The target is a putative zinc ribbon domain-containing protein from Chitinophagaceae, or possibly one domain of it: MKNRQLCQSCSMPIEDPVLRGTQKDGSKSSEYCKYCYQDGAFVDPALTLDEMRSIVIRKMEENKIPEDIIEVAVSSLPHLKRWNQASLKR

The starting binder is a nanobody (VHH) of 123 residues: QVQLVESGGGVVQPGRSLRLSCAASGFTSDVYRMGWYRQAPGKQRELVASIFSGSSSTNYADSVKGRFTISRDNSKNTMYLQMNSLKPEDTAVYYCARREYVVYSGEEPEDYWGQGTQVTVSS

Structure prediction before any mutation:
Amino acid sequence: MKNRQLCQSCSMPIEDPVLRGTQKDGSKSSEYCKYCYQDGAFVDPALTLDEMRSIVIRKMEENKIPEDIIEVAVSSLPHLKRWNQASLKR
Amino acid sequence: QVQLVESGGGVVQPGRSLRLSCAASGFTSDVYRMGWYRQAPGKQRELVASIFSGSSSTNYADSVKGRFTISRDNSKNTMYLQMNSLKPEDTAVYYCARREYVVYSGEEPEDYWGQGTQVTVSS
């Protein structure tokens, strides 16, 4: 089964190139959405995982996304590249 | 309509304290980041301190750590910056700012800014 291409910061699907963020050279990011990543940097680099969890929950609720889908998105956050401590520490 | 209004700036001697206030009105989101930025003449605007809405999580510029404290009073929709042990280098226009997050929304990103309050530290 093929994995969906998800923003590695907020878990939003980014298969549509219009939703992708930008690298420093202006090319599209394959890993992050435009709301999280611009010009080769995170839009808000000070965010913690708990803060991102709060943002995702609230914004998905505002968009009337069903709670079971929200739970899936939120549970995936610790495993995303931005938040996965195993890729940074052992 | 949304509005950020700063107050509490003034002229003080080095070593004294000031407390800045930022009253927010008209905002409907309960997940946001607010912060204080400052800009001295001829310099770029820099972050001084910020606080996240859903927690007491705070960030400070290295130049103000241990001297400045950011806080909020949710009952008044007001953010504060307590500035102790002020130095001439703290002289700047201080701006209140609010970032609302637009992930999953389809809305355009928007940062909101107050008009600024002058802080002058001189002997």

The site spans a helical stretch of the target, from Asp50 to Asn63, and loops that include Cys10 to Met12, Lys34, Tyr35 and Asp44. It mixes charged, polar and nonpolar side chains. Residues are numbered sequentially along each chain, without an antibody numbering scheme.

All structures here, and all gains or losses in binding, are computed rather than measured. Each design is made from, and compared with, the best so far, called the current lead. The first lead is the starting nanobody, which cannot be placed reliably on the target.

## Design 1: R33H+Y104T

R33H+Y104T is predicted to diminish binding. The binder gives up a long, positively charged side chain in CDR1 and an aromatic ring in CDR3. Neither this design nor the lead has a dependable pose, so contacts cannot explain the loss.

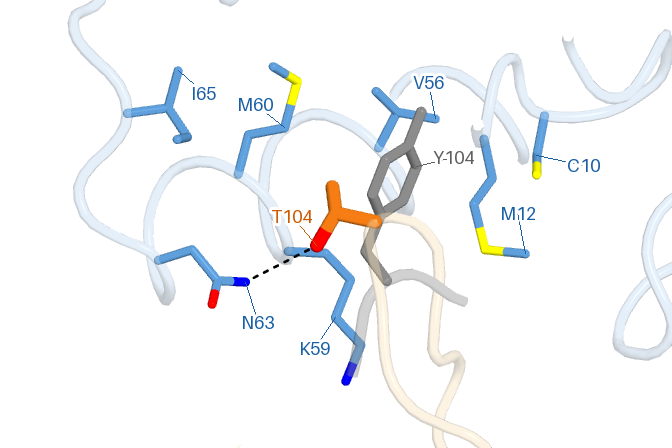
Y104T near target Met12, Lys59 and Met60, with the old side chain gray, the new one orange and target residues blue. Here and below, any dashes link polar atoms that lie close in one sampled model; the description keeps to bonds found in a majority of the models.

## Design 2: R33N+S57G

The calculation disfavors R33N+S57G. Binder Arg33 becomes a short, neutral amide, while glycine allows the CDR2 backbone more freedom. The binding geometry remains uncertain, and the effects of the two mutations cannot be separated.

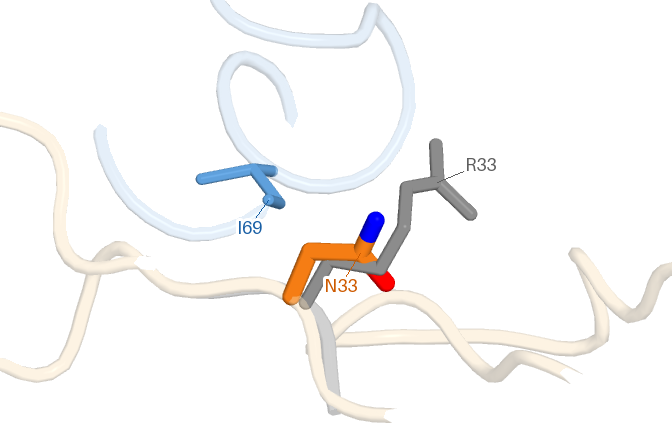
R33N and target Ile69, with the old binder laid onto the new pose.

## Design 3: V31K+Y104R

V31K+Y104R is expected to reduce affinity. Flexible, positively charged side chains replace a small hydrophobic residue in CDR1 and the aromatic residue at position 104 in CDR3. Such charges are costly to bury, but the model is too uncertain to show whether that happens here.

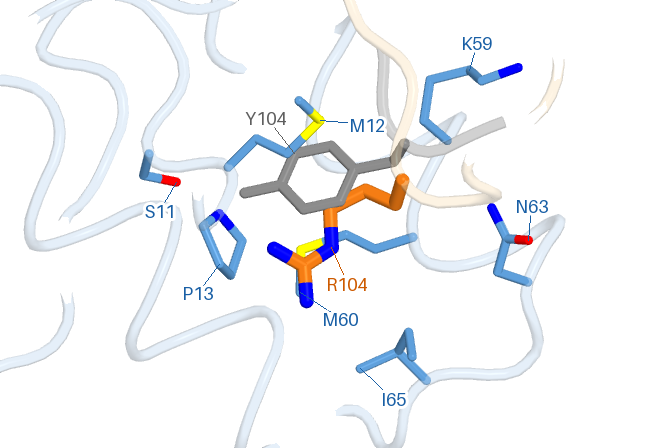
Y104R with target Ser11, Met12, Lys59 and Asn63.

## Design 4: Y104L

Y104L alone is predicted to be damaging. Leucine keeps this CDR3 position hydrophobic but lacks the flat ring and hydroxyl of tyrosine. This suggests that hydrophobicity is not enough, though there are no trustworthy contacts to confirm it.

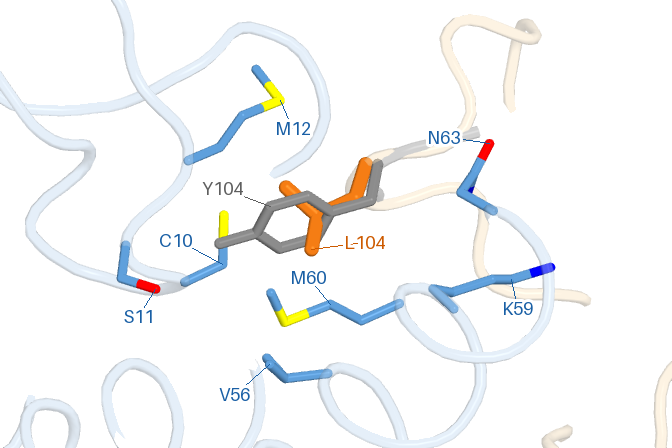
Y104L with target Met12, Val56, Lys59 and Met60.

## Design 5: D30W+F52M

With D30W+F52M, predicted binding is reduced. CDR1 exchanges a small acid for a bulky indole, and CDR2 exchanges a rigid ring for a flexible thioether. The nanobody still has no well-defined placement, leaving the cause open.

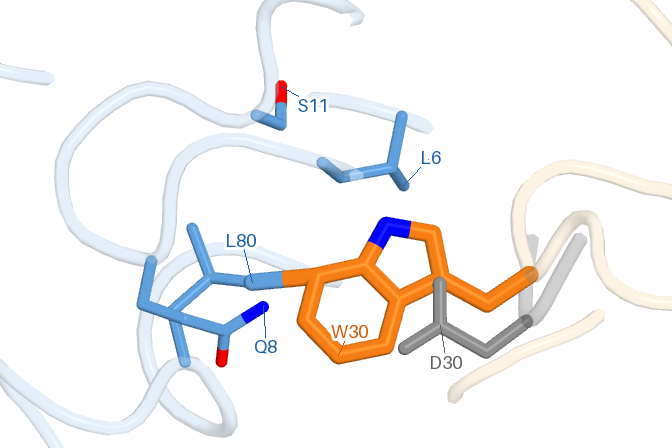
D30W and target Leu6, Gln8, Ser11 and Leu80, with the old binder laid onto the new pose.

## Design 6: D30Q+Y101R

D30Q+Y101R is disfavored by the calculation. Neutralizing an acid in CDR1 and adding arginine to CDR3 both make the binder more positive, but no credible pose emerges to explain the result. The starting nanobody remains the current lead.

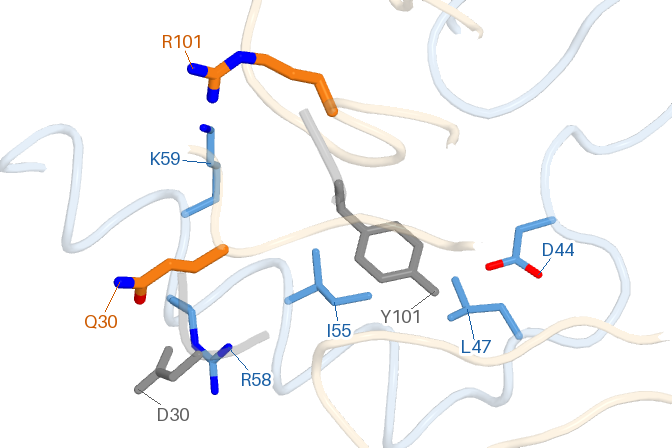
Y101R and D30Q with target Asp44, Leu47, Ile55 and Arg58.

## Design 7: G54L+S57N

G54L+S57N is expected to enhance affinity, and the nanobody now takes up a defined pose. In CDR2, binder Leu54 rests against Ser54 and Arg58 of the target helix, while binder Asn57 touches target Glu51 and hydrogen-bonds to it.

Leucine supplies a packing surface that glycine lacks, and an amide is a suitable donor for a carboxylate. Either or both could account for the gain. The pair is carried forward in the new lead.

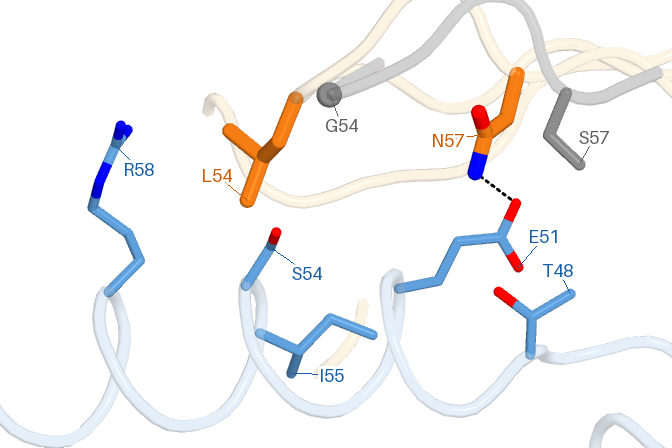
S57N and G54L with target Glu51, Ser54, Ile55 and Arg58.

## Design 8: V102N+Y104E+E107A

V102N+Y104E+E107A, all in CDR3, is predicted to diminish binding sharply. In the current lead, binder Val102 lies against target Tyr35, which binder Glu107 only grazes. Binder Tyr104 nestles among target Met12, Lys59 and Met60, hydrogen-bonds to Ser11 and has a backbone hydrogen bond with Asn63. The variant loses the defined pose, plausibly because polar replacements suit these largely nonpolar contacts poorly.

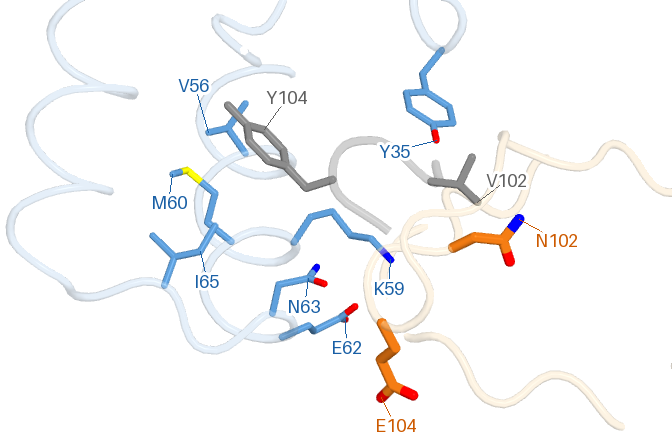
Y104E and V102N with target Tyr35, Lys59 and Met60, the variant laid onto the earlier design's pose.

## Design 9: Y104G

Y104G is expected to reduce affinity greatly. Glycine removes the ring that lay against target Met12, Lys59 and Met60, along with the hydroxyl that reached Ser11, and the binder can no longer be placed reliably. As a lone mutation, it points to Tyr104 as an anchor, although added loop flexibility may contribute.

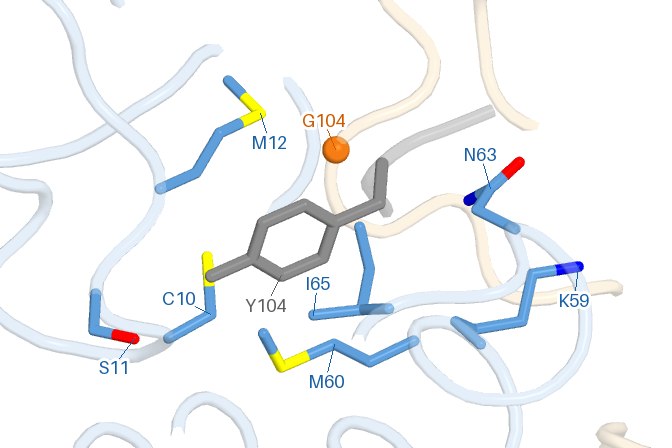
Y104G with target Ser11, Met12, Lys59 and Met60.

## Design 10: V103L+Y104G

Predicted binding is reduced for V103L+Y104G. Binder Val103 contacts target Cys10, Tyr35 and Lys59 in the lead, whereas the variant has no settled pose. The penalty is milder than for Y104G alone, so leucine may partly offset the missing ring.

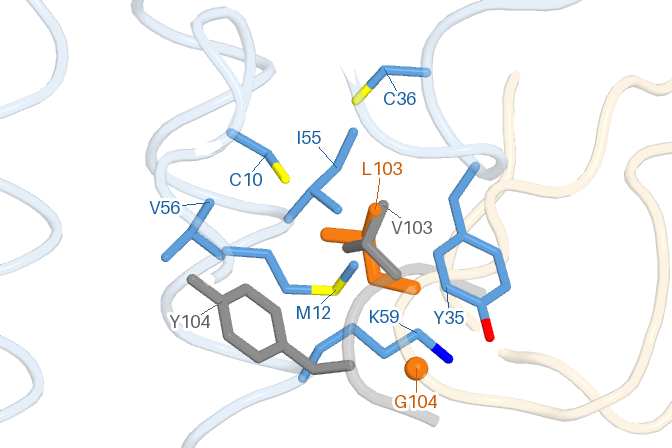
V103L and Y104G with target Cys10, Met12, Tyr35 and Lys59.

## Design 11: V31I+N57S+V103P

The calculation strongly disfavors V31I+N57S+V103P, which alters all three CDRs. In the lead, binder Val31 fits against target Ile55, Arg58 and Lys59, binder Asn57 bonds to target Glu51, and binder Val103 sits by target Cys10 and Tyr35. Crowding by isoleucine, the shorter reach of serine or the backbone constraint of proline could each explain why the pose becomes uncertain.

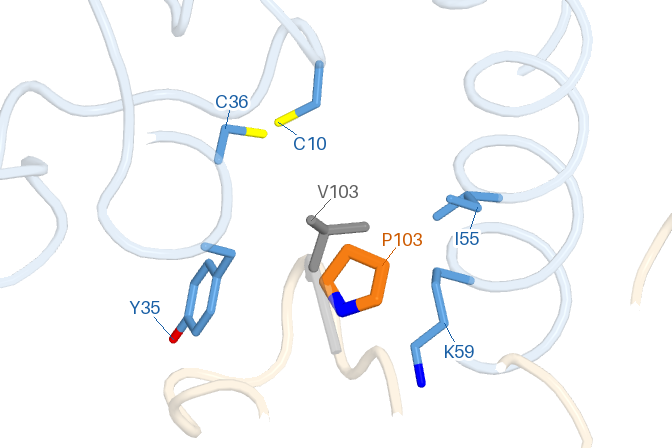
V103P with target Cys10, Tyr35, Ile55 and Lys59.

## Design 12: L54T+Y104L

L54T+Y104L is predicted to be highly damaging, and no reliable pose survives. Threonine offers less nonpolar surface than binder Leu54 to target Ser54 and Arg58. Leucine at 104 cannot reproduce the tyrosine's hydrogen bond to target Ser11. Y104L was already unfavorable alone in the starting nanobody, so the share due to L54T is unknown.

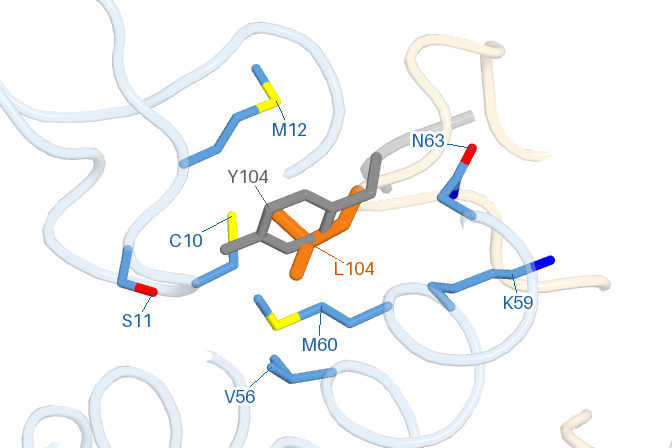
Y104L with target Ser11, Met12, Met60 and Asn63.

## Design 13: S105Q

S105Q greatly reduces predicted binding. Binder Ser105, in CDR3, only brushes target Lys59 and Asn63, yet with glutamine the placement becomes doubtful. Such light contacts do not explain so large a loss, though the loop may lack room for a longer side chain.

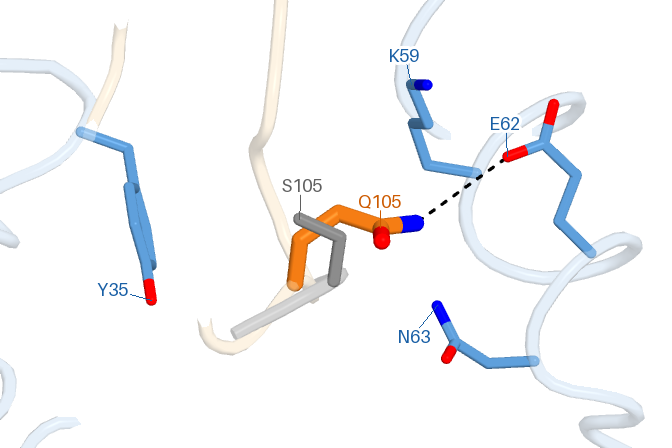
S105Q with target Tyr35, Lys59, Glu62 and Asn63.

## Design 14: V103L

V103L is predicted to boost binding. Binder Leu103 keeps the valine's contacts with target Cys10, Tyr35 and Lys59 and extends to Ile55 as well. The longer aliphatic side chain probably fills the space between the target's loops and helix more completely. V103L joins G54L+S57N in the current lead.

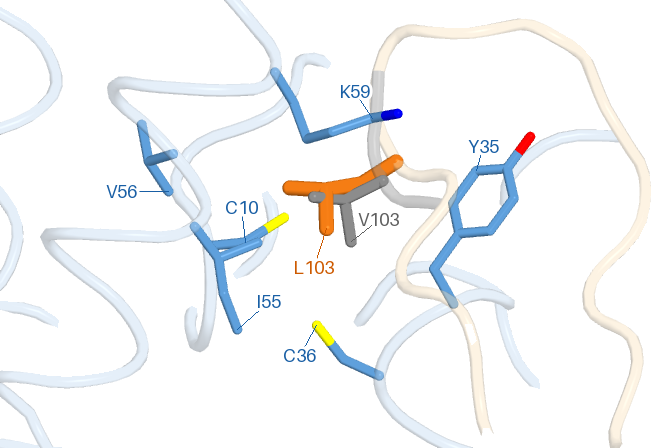
V103L with target Cys10, Tyr35, Ile55 and Lys59.

## Design 15: L54G+V102P+L103P

L54G+V102P+L103P is expected to reduce affinity severely. Glycine strips away the CDR2 side chain that met target Ser54 and Arg58, while consecutive prolines replace CDR3 residues that lay against target Tyr35. Lost packing and a distorted loop are both plausible reasons why the pose is no longer defined.

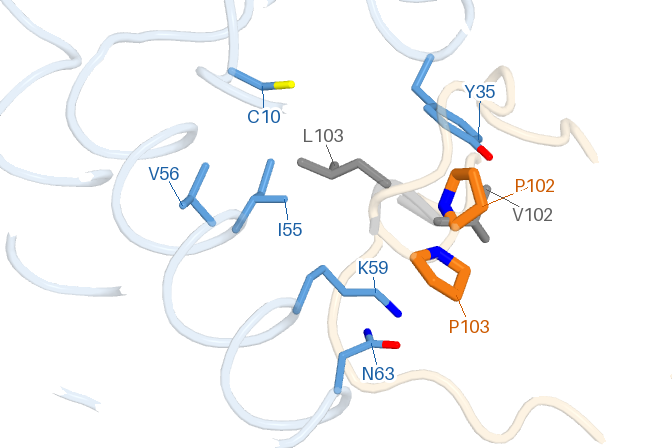
L103P and V102P with target Cys10, Tyr35 and Ile55, the variant laid onto the earlier design's pose.

## Design 16: S55L+Y101F+E110K

Predicted binding is improved by S55L+Y101F+E110K. Binder Ser55, in CDR2, had no lasting partner, but leucine there lies along target Asp50, Glu51 and Ser54. Binder Phe101 retains the tyrosine's packing against target Leu47 and Ile55. It still touches target Asp44 but no longer hydrogen-bonds to it, and a backbone hydrogen bond with target Lys59 also disappears.

Elsewhere, binder Arg99 gains a salt bridge to target Asp44, perhaps because removing the hydroxyl frees that carboxylate, and binder Tyr104 now reaches target Ile65. Binder position 110 makes no persistent contact as either glutamate or lysine. No single mutation can be credited, and all three pass into the current lead.

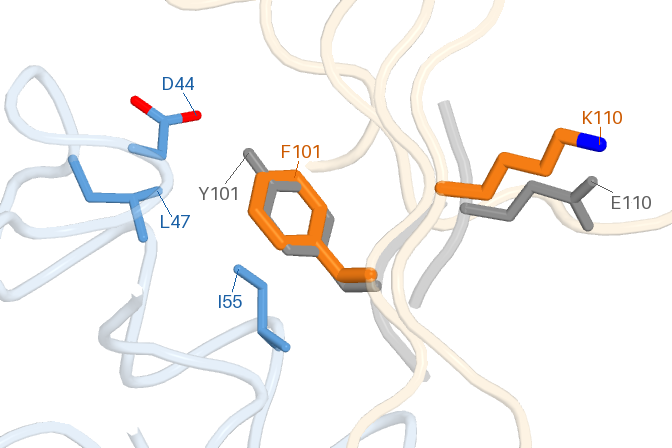
Y101F and E110K with target Asp44, Leu47 and Ile55.

## Design 17: L103Y+Y104V

L103Y+Y104V is heavily disfavored by the calculation. Binder Tyr103 hydrogen-bonds to the backbone of target Cys10 and reaches Met12, Val56 and Met60, but gives up the leucine's contacts with Tyr35 and Ile55. Binder Val104 touches only target Asn63, where tyrosine also met Met12, Met60 and Ile65. The salt bridge from binder Glu108 to target Lys34 is lost too. A ring placed one position earlier apparently cannot substitute for the lead's arrangement.

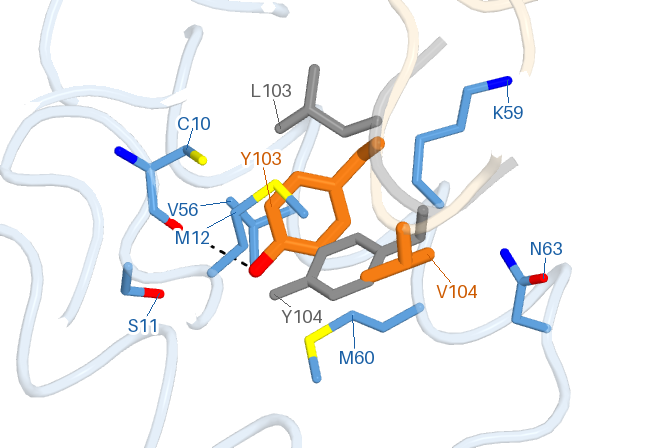
L103Y and Y104V with target Cys10, Met12, Val56, Met60 and Asn63.

## Design 18: D30L+S105N+G106S

D30L+S105N+G106S is predicted to diminish binding markedly. Leucine at binder position 30 removes a like-charge approach to target Glu62, but sacrifices the salt bridge to Arg58, which it scarcely reaches.

In CDR3, Asn105 trades a glancing contact with target Asn63 for a backbone hydrogen bond with Tyr35, and binder position 106 remains marginal. Binder Leu103 gains target Val56, but binder Tyr104 loses target Ile65 and its backbone bond with Asn63. The lost salt bridge and a shifted loop may together outweigh the gains.

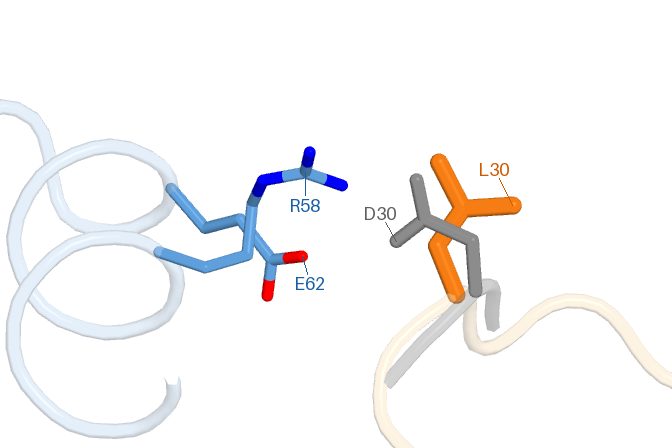
D30L with target Arg58 and Glu62.

## What the target asks of a binder

The best design overall is design 16, which carries G54L+S55L+S57N+Y101F+V103L+E110K: QVQLVESGGGVVQPGRSLRLSCAASGFTSDVYRMGWYRQAPGKQRELVASIFSLLSNTNYADSVKGRFTISRDNSKNTMYLQMNSLKPEDTAVYYCARREFVLYSGEEPKDYWGQGTQVTVSS

Its predicted binding is far better than that of the starting nanobody, although the interface is modelled with only moderate confidence.

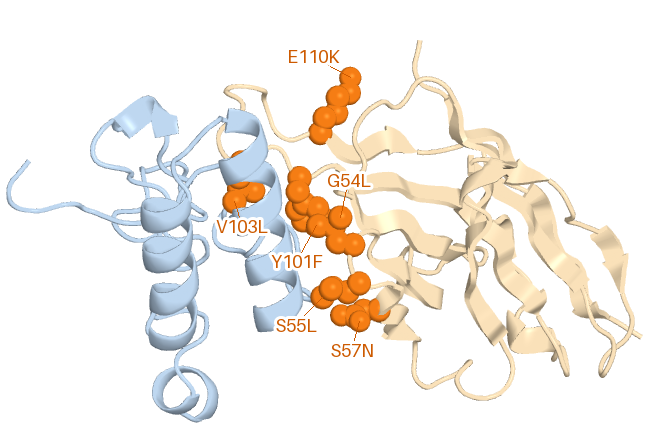
The whole final complex, with the target pale blue, the binder pale orange and side chains that differ from the start as orange spheres.

The predictions favor a hydrophobic run in CDR3. Binder Phe101 covers target Leu47 and Ile55, binder Val102 and Pro109 meet target Tyr35, and leucine at 103 spans the target's loops and helix. Position 104 is best served by tyrosine, set against target Met12, Met60 and Ile65; every design that replaces it fares worse. The evidence is most direct for 103 and 104, which were each mutated alone.

Along the target helix, the favored binder presents nonpolar side chains at 31, 52, 54 and 55, with an amide at 57 facing target Glu51. Complementary charges surround this packing: binder Asp30 pairs with target Arg58, binder Arg33 with target Asp44 and Glu51, binder Arg99 with target Asp44, and binder Glu108 with target Lys34. None of these pairs was tested in isolation.

The calculations argue against replacing binder Tyr104 or enlarging Ser105. With less certainty, because the mutations came in combinations, they also discourage prolines at 102 and 103, a smaller residue at 54, and removal of the charges at 30 and 33.